Interface mutations in a minibinder against a DUF2271 domain-containing protein

Target, a DUF2271 domain-containing protein from Gammaproteobacteria: MRKPLFTLALLLGLGSQSLSAAQADIVLTIPEVTSAQYYRPYVAVWVEDAQQQPVKLIALWRKEPDWLKDIRRFWRKIGRSDTALVDAMTGATRTPGQYRLSWDGTNDQGQALAPGAYTLYVEASREQGGRSLQKIDFQLKGQPQQHNAAAAEELGPLTLTLK

Starting design, an 84-residue minibinder: QEQEEEDEEEEYYLRRRIRQSRKAMAKYRKQIPQKKRQIAAARSAAARKDLEEDLEELQENLADDIADLPYLRRRLRRVLRRMQ

The site is rich in charged residues, and the binder meets it with two helices. Helix 1 lies against the target's Trp67 and the acidic Asp66, Asp70 and Glu127. Helix 2 presents carboxylates to a basic patch that includes the target's Arg72, Arg73, Arg76, Arg131 and Lys135. All structures and effects on binding are computed, not measured. Each design is compared with the reference, the best design so far, which is initially the starting sequence.

1. E60L is predicted to improve binding. In helix 2, Glu60 lies against target Arg76 and forms a salt bridge with it. Leucine gives up the charge pair but keeps the packing, plausibly because it suits the aliphatic part of the arginine. Helix 1 also gains contacts, which may contribute: binder Gln20 hydrogen-bonds to the target backbone at Arg126 and Gln128, and binder Lys27 pairs with target Glu153. This design becomes the reference.

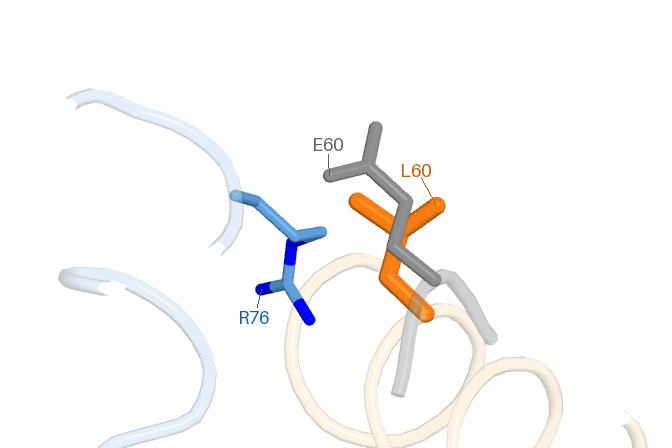
E60L beside target Arg76, with the old side chain in gray, the new one in orange and the target residue in blue. These views use one predicted model apiece and draw its polar contacts as dashes; the text counts only contacts that most of the models share.

2. S21A+K27A+L60F comes out far behind in the prediction. In the reference, binder Ser21 only grazes target Arg131, while Lys27 pairs with target Glu153 and Leu60 rests on target Arg76. The variant cannot be placed reliably, so its contacts are unknown. Losing the lysine's charge or adding a bulky ring at position 60 could be responsible, but the effects cannot be separated. The reference stays.

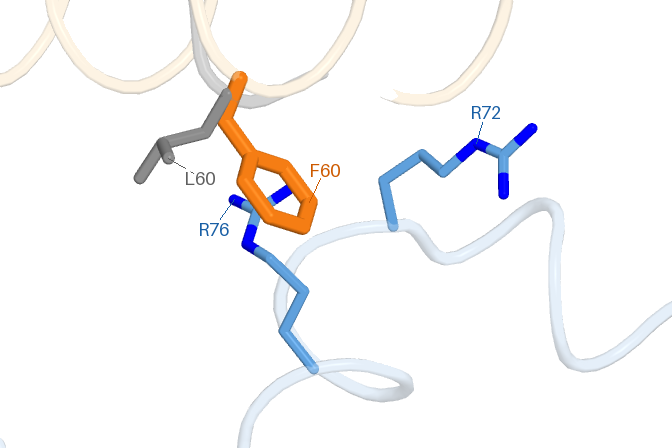
L60F near target Arg72 and Arg76, with the variant laid onto the reference pose.

3. D64Q+D65W is much less likely to bind, by the model, and is dropped. Both aspartates sit in helix 2, where Asp64 forms a salt bridge with target Arg76 and Asp65 pairs with target Arg72 and Arg131. No dependable pose emerges for the variant. Removing negative charge opposite the basic patch is a likely cost, and the large indole may also fit poorly.

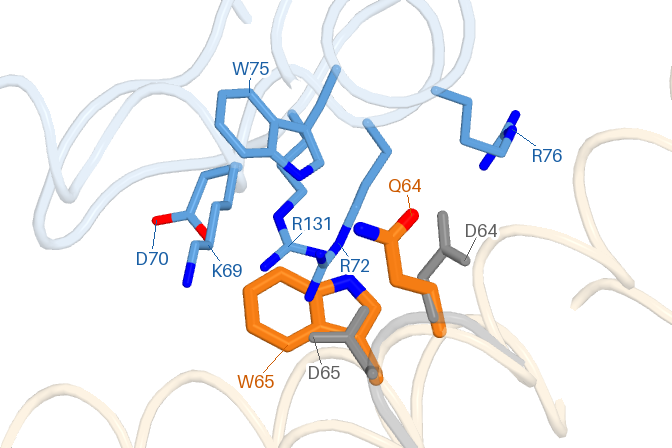
D64Q+D65W laid onto the reference pose, among target Lys69, Asp70, Arg72, Trp75, Arg76 and Arg131.

4. With R17Q+L60I, predicted affinity falls sharply. Arg17 in helix 1 lies against target Trp67 and forms a salt bridge with target Asp70, a pairing that neutral glutamine cannot reproduce. Isoleucine keeps binder position 60 hydrophobic, although its β-branched side chain is less suited to a helix. The variant's placement is uncertain, and this design alone cannot apportion the loss. Neither mutation is kept.

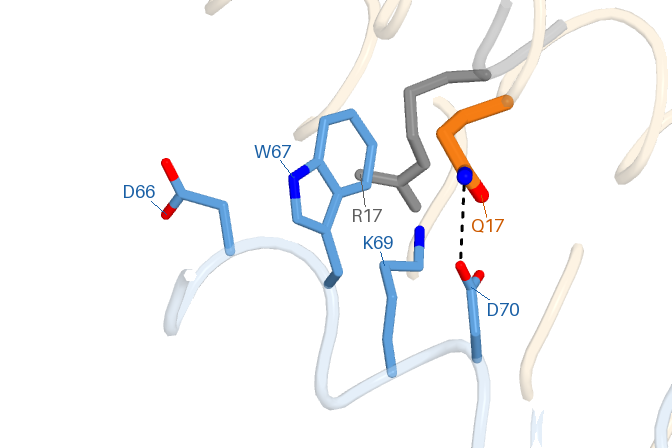
R17Q with target Asp66, Trp67, Lys69 and Asp70.

5. K23R+N61S comes out ahead in the prediction. Lys23 in helix 1 has no lasting contact, whereas arginine reaches target Gln128. In helix 2, Ser61 stays against target Arg72 as the asparagine does, but its hydrogen bond goes to target Arg131 instead of Arg76. Around that same Arg131, binder Tyr28 trades a hydrogen bond for packing, binder Glu57 gains a salt bridge and binder Asp65 loses one. The benefit may come from the new loop contact, this rearrangement or both, and the two mutations are carried forward together.

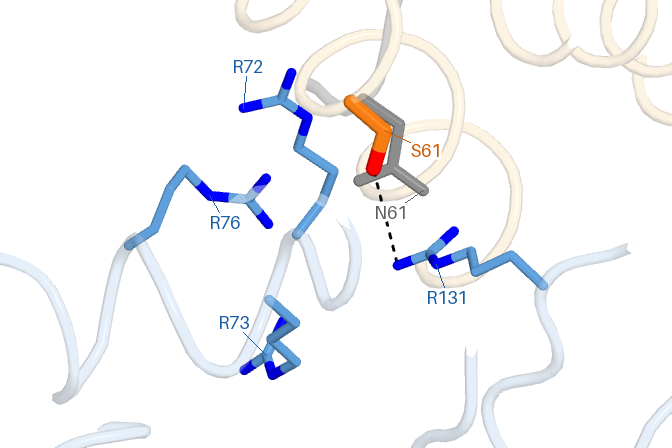
N61S with target Arg72, Arg73, Arg76 and Arg131.

6. R16M+E57F+L60M is predicted to impair binding severely. In the reference, binder Arg16 touches target Trp67 and pairs with target Glu127. Binder Glu57 rests on the target's Arg73 and Leu133 and forms salt bridges with its Arg73, Arg76 and Arg131, while binder Leu60 covers part of Arg76. The model finds no convincing arrangement for the variant. Loss of complementary charge on both helices is a reasonable explanation, though no single mutation can be blamed. The reference stands.

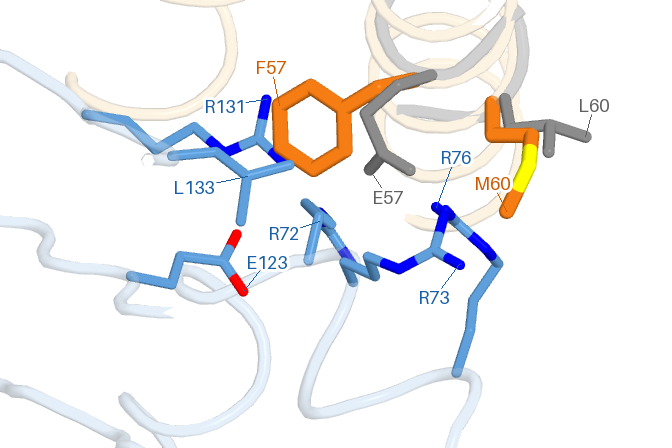
E57F+L60M laid onto the reference pose, near target Arg72, Arg73, Arg76, Glu123, Arg131 and Leu133.

7. R75K leaves predicted affinity about the same and is not adopted. Arg75, late in binder helix 2, forms a salt bridge with target Asp66, whereas lysine makes no persistent contact. The hydrogen bond from binder Ser61 to target Arg131 also disappears. Neither interaction seems essential, at least while position 75 remains positively charged.

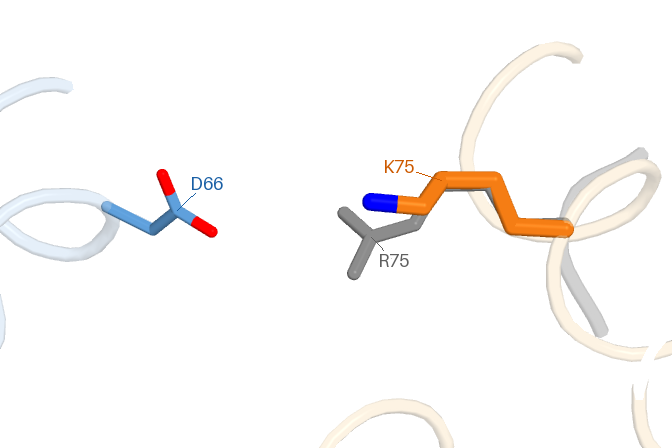
R75K with target Asp66.

8. R19L comes out level with the reference in the prediction. Arg19 in helix 1 only brushes target Gln128, and leucine has no stable partner. The position appears peripheral, which would explain why exchanging a charge for a hydrophobic group matters so little. The reference keeps Arg19.

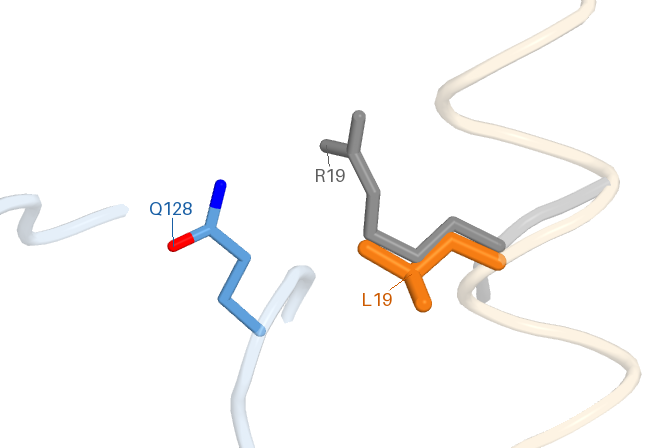
R19L with target Gln128.

9. R17Y+D65Q makes the design far less likely to bind, by the model. Binder position 17 loses target Trp67 and Asp70, and the tyrosine merely skims target Lys69. Binder position 65 gives up its salt bridge with target Arg72 and also settles against Lys69. The pose shifts, separating binder Arg16, Gln20 and Lys27 from target Trp67, Arg126 and Glu153, respectively. New salt bridges from binder Glu57 to target Arg72 and from binder Asp64 to target Arg80 apparently do not compensate for the disturbance along helix 1. Both mutations are discarded.

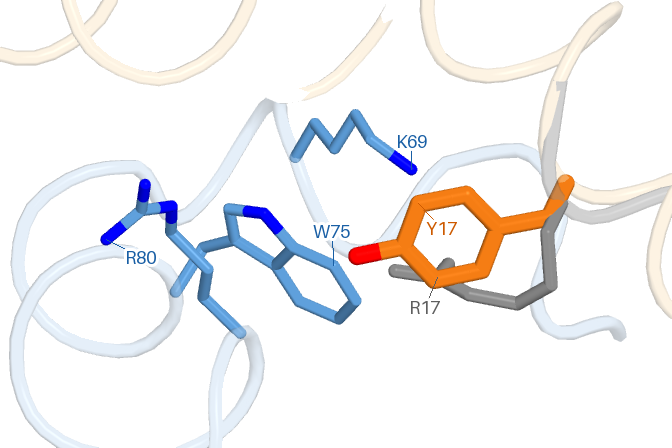
R17Y with target Lys69, Trp75 and Arg80, the reference binder being laid onto the variant's pose.

10. R17Q alone causes a large fall in predicted affinity. The binder adopts a different pose, in which Gln17 has only a glancing contact with target Trp75 in place of the arginine's contacts with target Trp67 and Asp70. This suggests that Arg17 anchors helix 1 by combining a long packing surface with a positive charge, and it stays in the reference. Its loss could also account for design 4, leaving the effect of L60I unresolved.

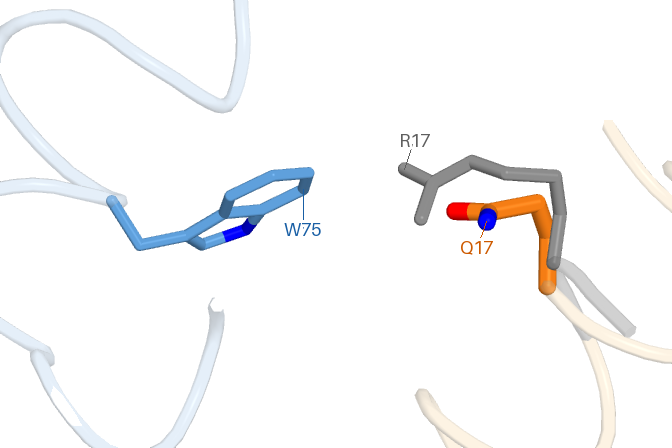
R17Q with target Trp75, the reference binder being laid onto the variant's pose.

11. R75F is predicted to impair binding greatly and is not kept. Phenylalanine loses the salt bridge with target Asp66 and finds no steady replacement. The binder shifts: its Asp64 gains a salt bridge with target Arg80, but its Tyr13, Arg17 and Gln20 lose their polar links to target Asp66, Asp70 and Arg126, respectively. Since lysine at position 75 also loses the Asp66 bridge without penalty, that contact does not explain the result. A positive or flexible polar side chain here may help maintain the pose.

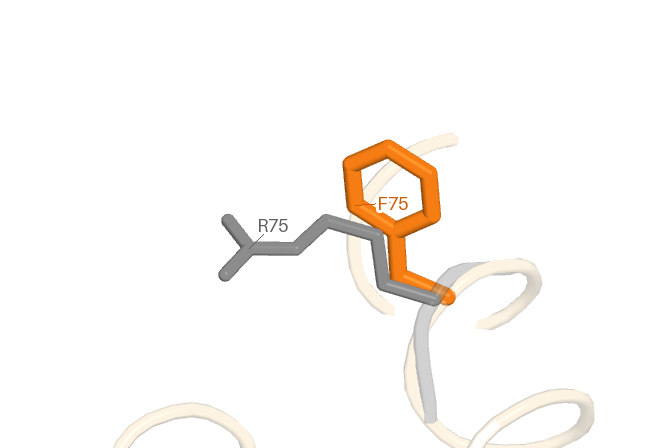
R75F, with the reference binder laid onto the variant's pose and no target residue near enough to draw.

12. With A24Q+Y28F+D50S, predicted affinity rises. Ala24 in helix 1 has no regular partner, while the longer glutamine hydrogen-bonds to the backbone of target Gly129. Binder Phe28 keeps the tyrosine's packing against target Arg131 and adds target Arg72, consistent with the preference of aromatic rings for guanidinium groups. In helix 2, Ser50 replaces a salt bridge to target Lys135 with a backbone hydrogen bond. Elsewhere, binder Arg16 gains a salt bridge with target Glu64, and binder Ser61 exchanges its bond to target Arg131 for a backbone hydrogen bond with target Arg72. Binder Tyr13 loses its hydrogen bond to target Asp66, and binder Asp64 leaves Arg72. All three mutations enter the reference, their separate contributions unknown.

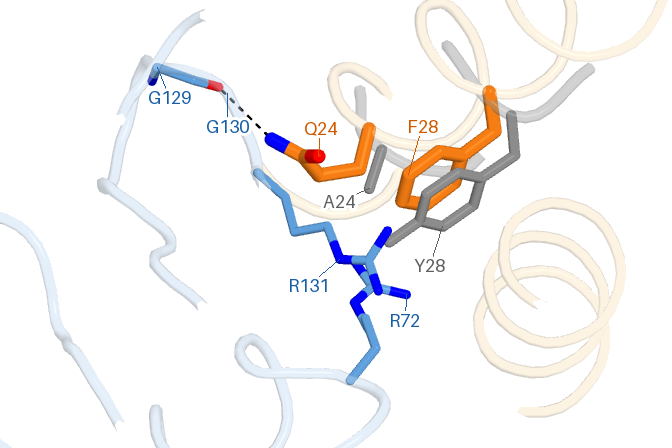
A24Q+Y28F with target Arg72, Gly129, Gly130 and Arg131.

13. F28L+E57P lands far behind in the prediction. Leucine removes the ring that lies against target Arg72 and Arg131. Proline removes the carboxylate shared by target Arg73, Arg76 and Arg131 and, lacking a backbone amide hydrogen, may distort helix 2. Either change could be costly, but the variant has no trustworthy pose to examine. The reference is unchanged.

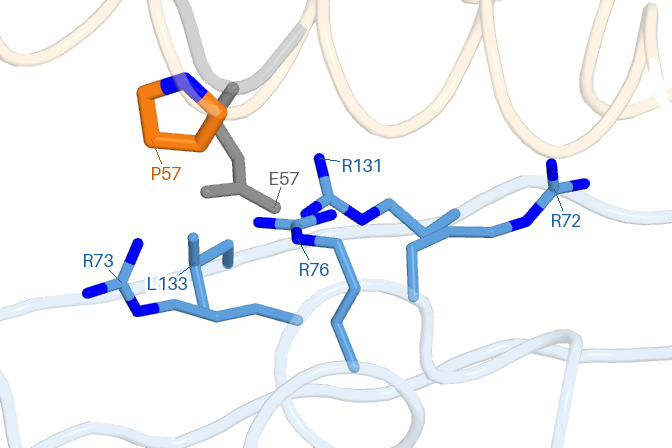
E57P laid onto the reference pose, near target Arg72, Arg73, Arg76, Arg131 and Leu133.

14. R23F is more likely to bind, by the model. In the reference, binder Arg23 lies on target Gln128 and Gly129 and hydrogen-bonds to their backbone. Phenylalanine retains only the packing, while the neighbouring binder Gln24 gains hydrogen bonds to target Arg72 and Ser125. A flat ring may fit well against this glycine-containing loop and help position the glutamine. This design becomes the reference.

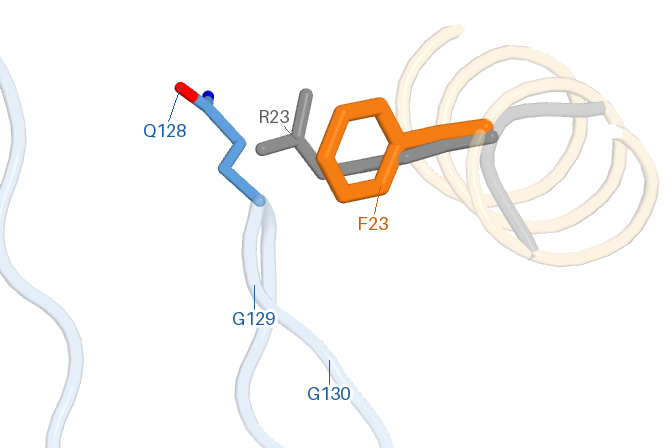
R23F with target Gln128, Gly129 and Gly130.

15. R17M+S61F is predicted to impair binding heavily and is set aside. Methionine might preserve some of the packing of binder Arg17 against target Trp67, but it cannot form the salt bridge with target Asp70. Removing the arginine's close approach to the like-charged target Lys69 is not enough to rescue the design. Phenylalanine may also crowd target Arg72, against which the small binder Ser61 sits. With no reliable placement for the variant, both explanations remain tentative.

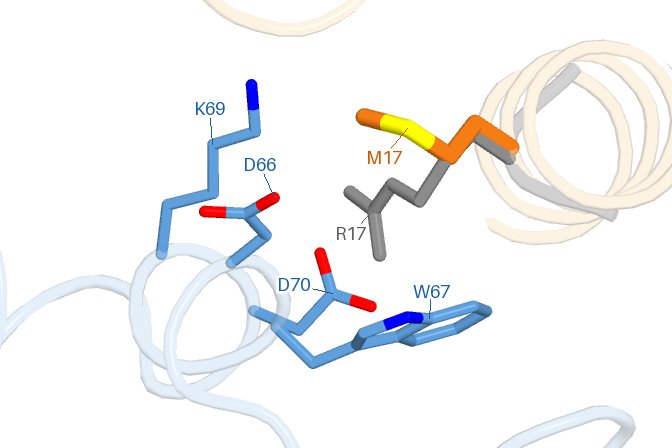
R17M laid onto the reference pose, near target Asp66, Trp67, Lys69 and Asp70.

The best design overall is design 14, which carries K23F+A24Q+Y28F+D50S+E60L+N61S relative to the start. It comes out far ahead of the starting design in the prediction, and its interface is modelled with confidence.

Final sequence: QEQEEEDEEEEYYLRRRIRQSRFQMAKFRKQIPQKKRQIAAARSAAARKSLEEDLEELQLSLADDIADLPYLRRRLRRVLRRMQ

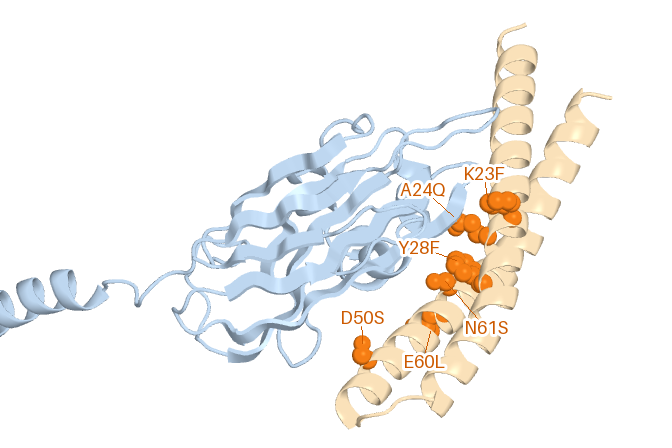
The final complex, with the target in pale blue, the binder in pale orange and side chains that differ from the start as orange spheres.

The predictions favor a binder that matches the target's charges on both helices. Helix 1 calls for arginine at position 17, against target Trp67 and Asp70, supported by binder Arg16 and Lys27 opposite acidic loop residues. Helix 2 does best with acidic Glu57, Asp64 and Asp65 facing the target's arginines, although these positions are changed only in combination. Binder Glu53 and Asp54 extend that match to target Lys135.

Around these charges, the model favors close packing and neutral hydrogen bonding. On the binder, this means phenylalanine at position 23, leucine at 60, and glutamines at 20 and 24 that reach the target backbone. An aromatic ring at 28 and small serines at 50 and 61 also fit, on evidence from combined mutations. The predictions argue against replacing binder Arg17 or putting phenylalanine at 75 and, less directly, against stripping the carboxylates from 57, 64 and 65 or introducing proline or bulky rings where helix 2 meets the basic patch.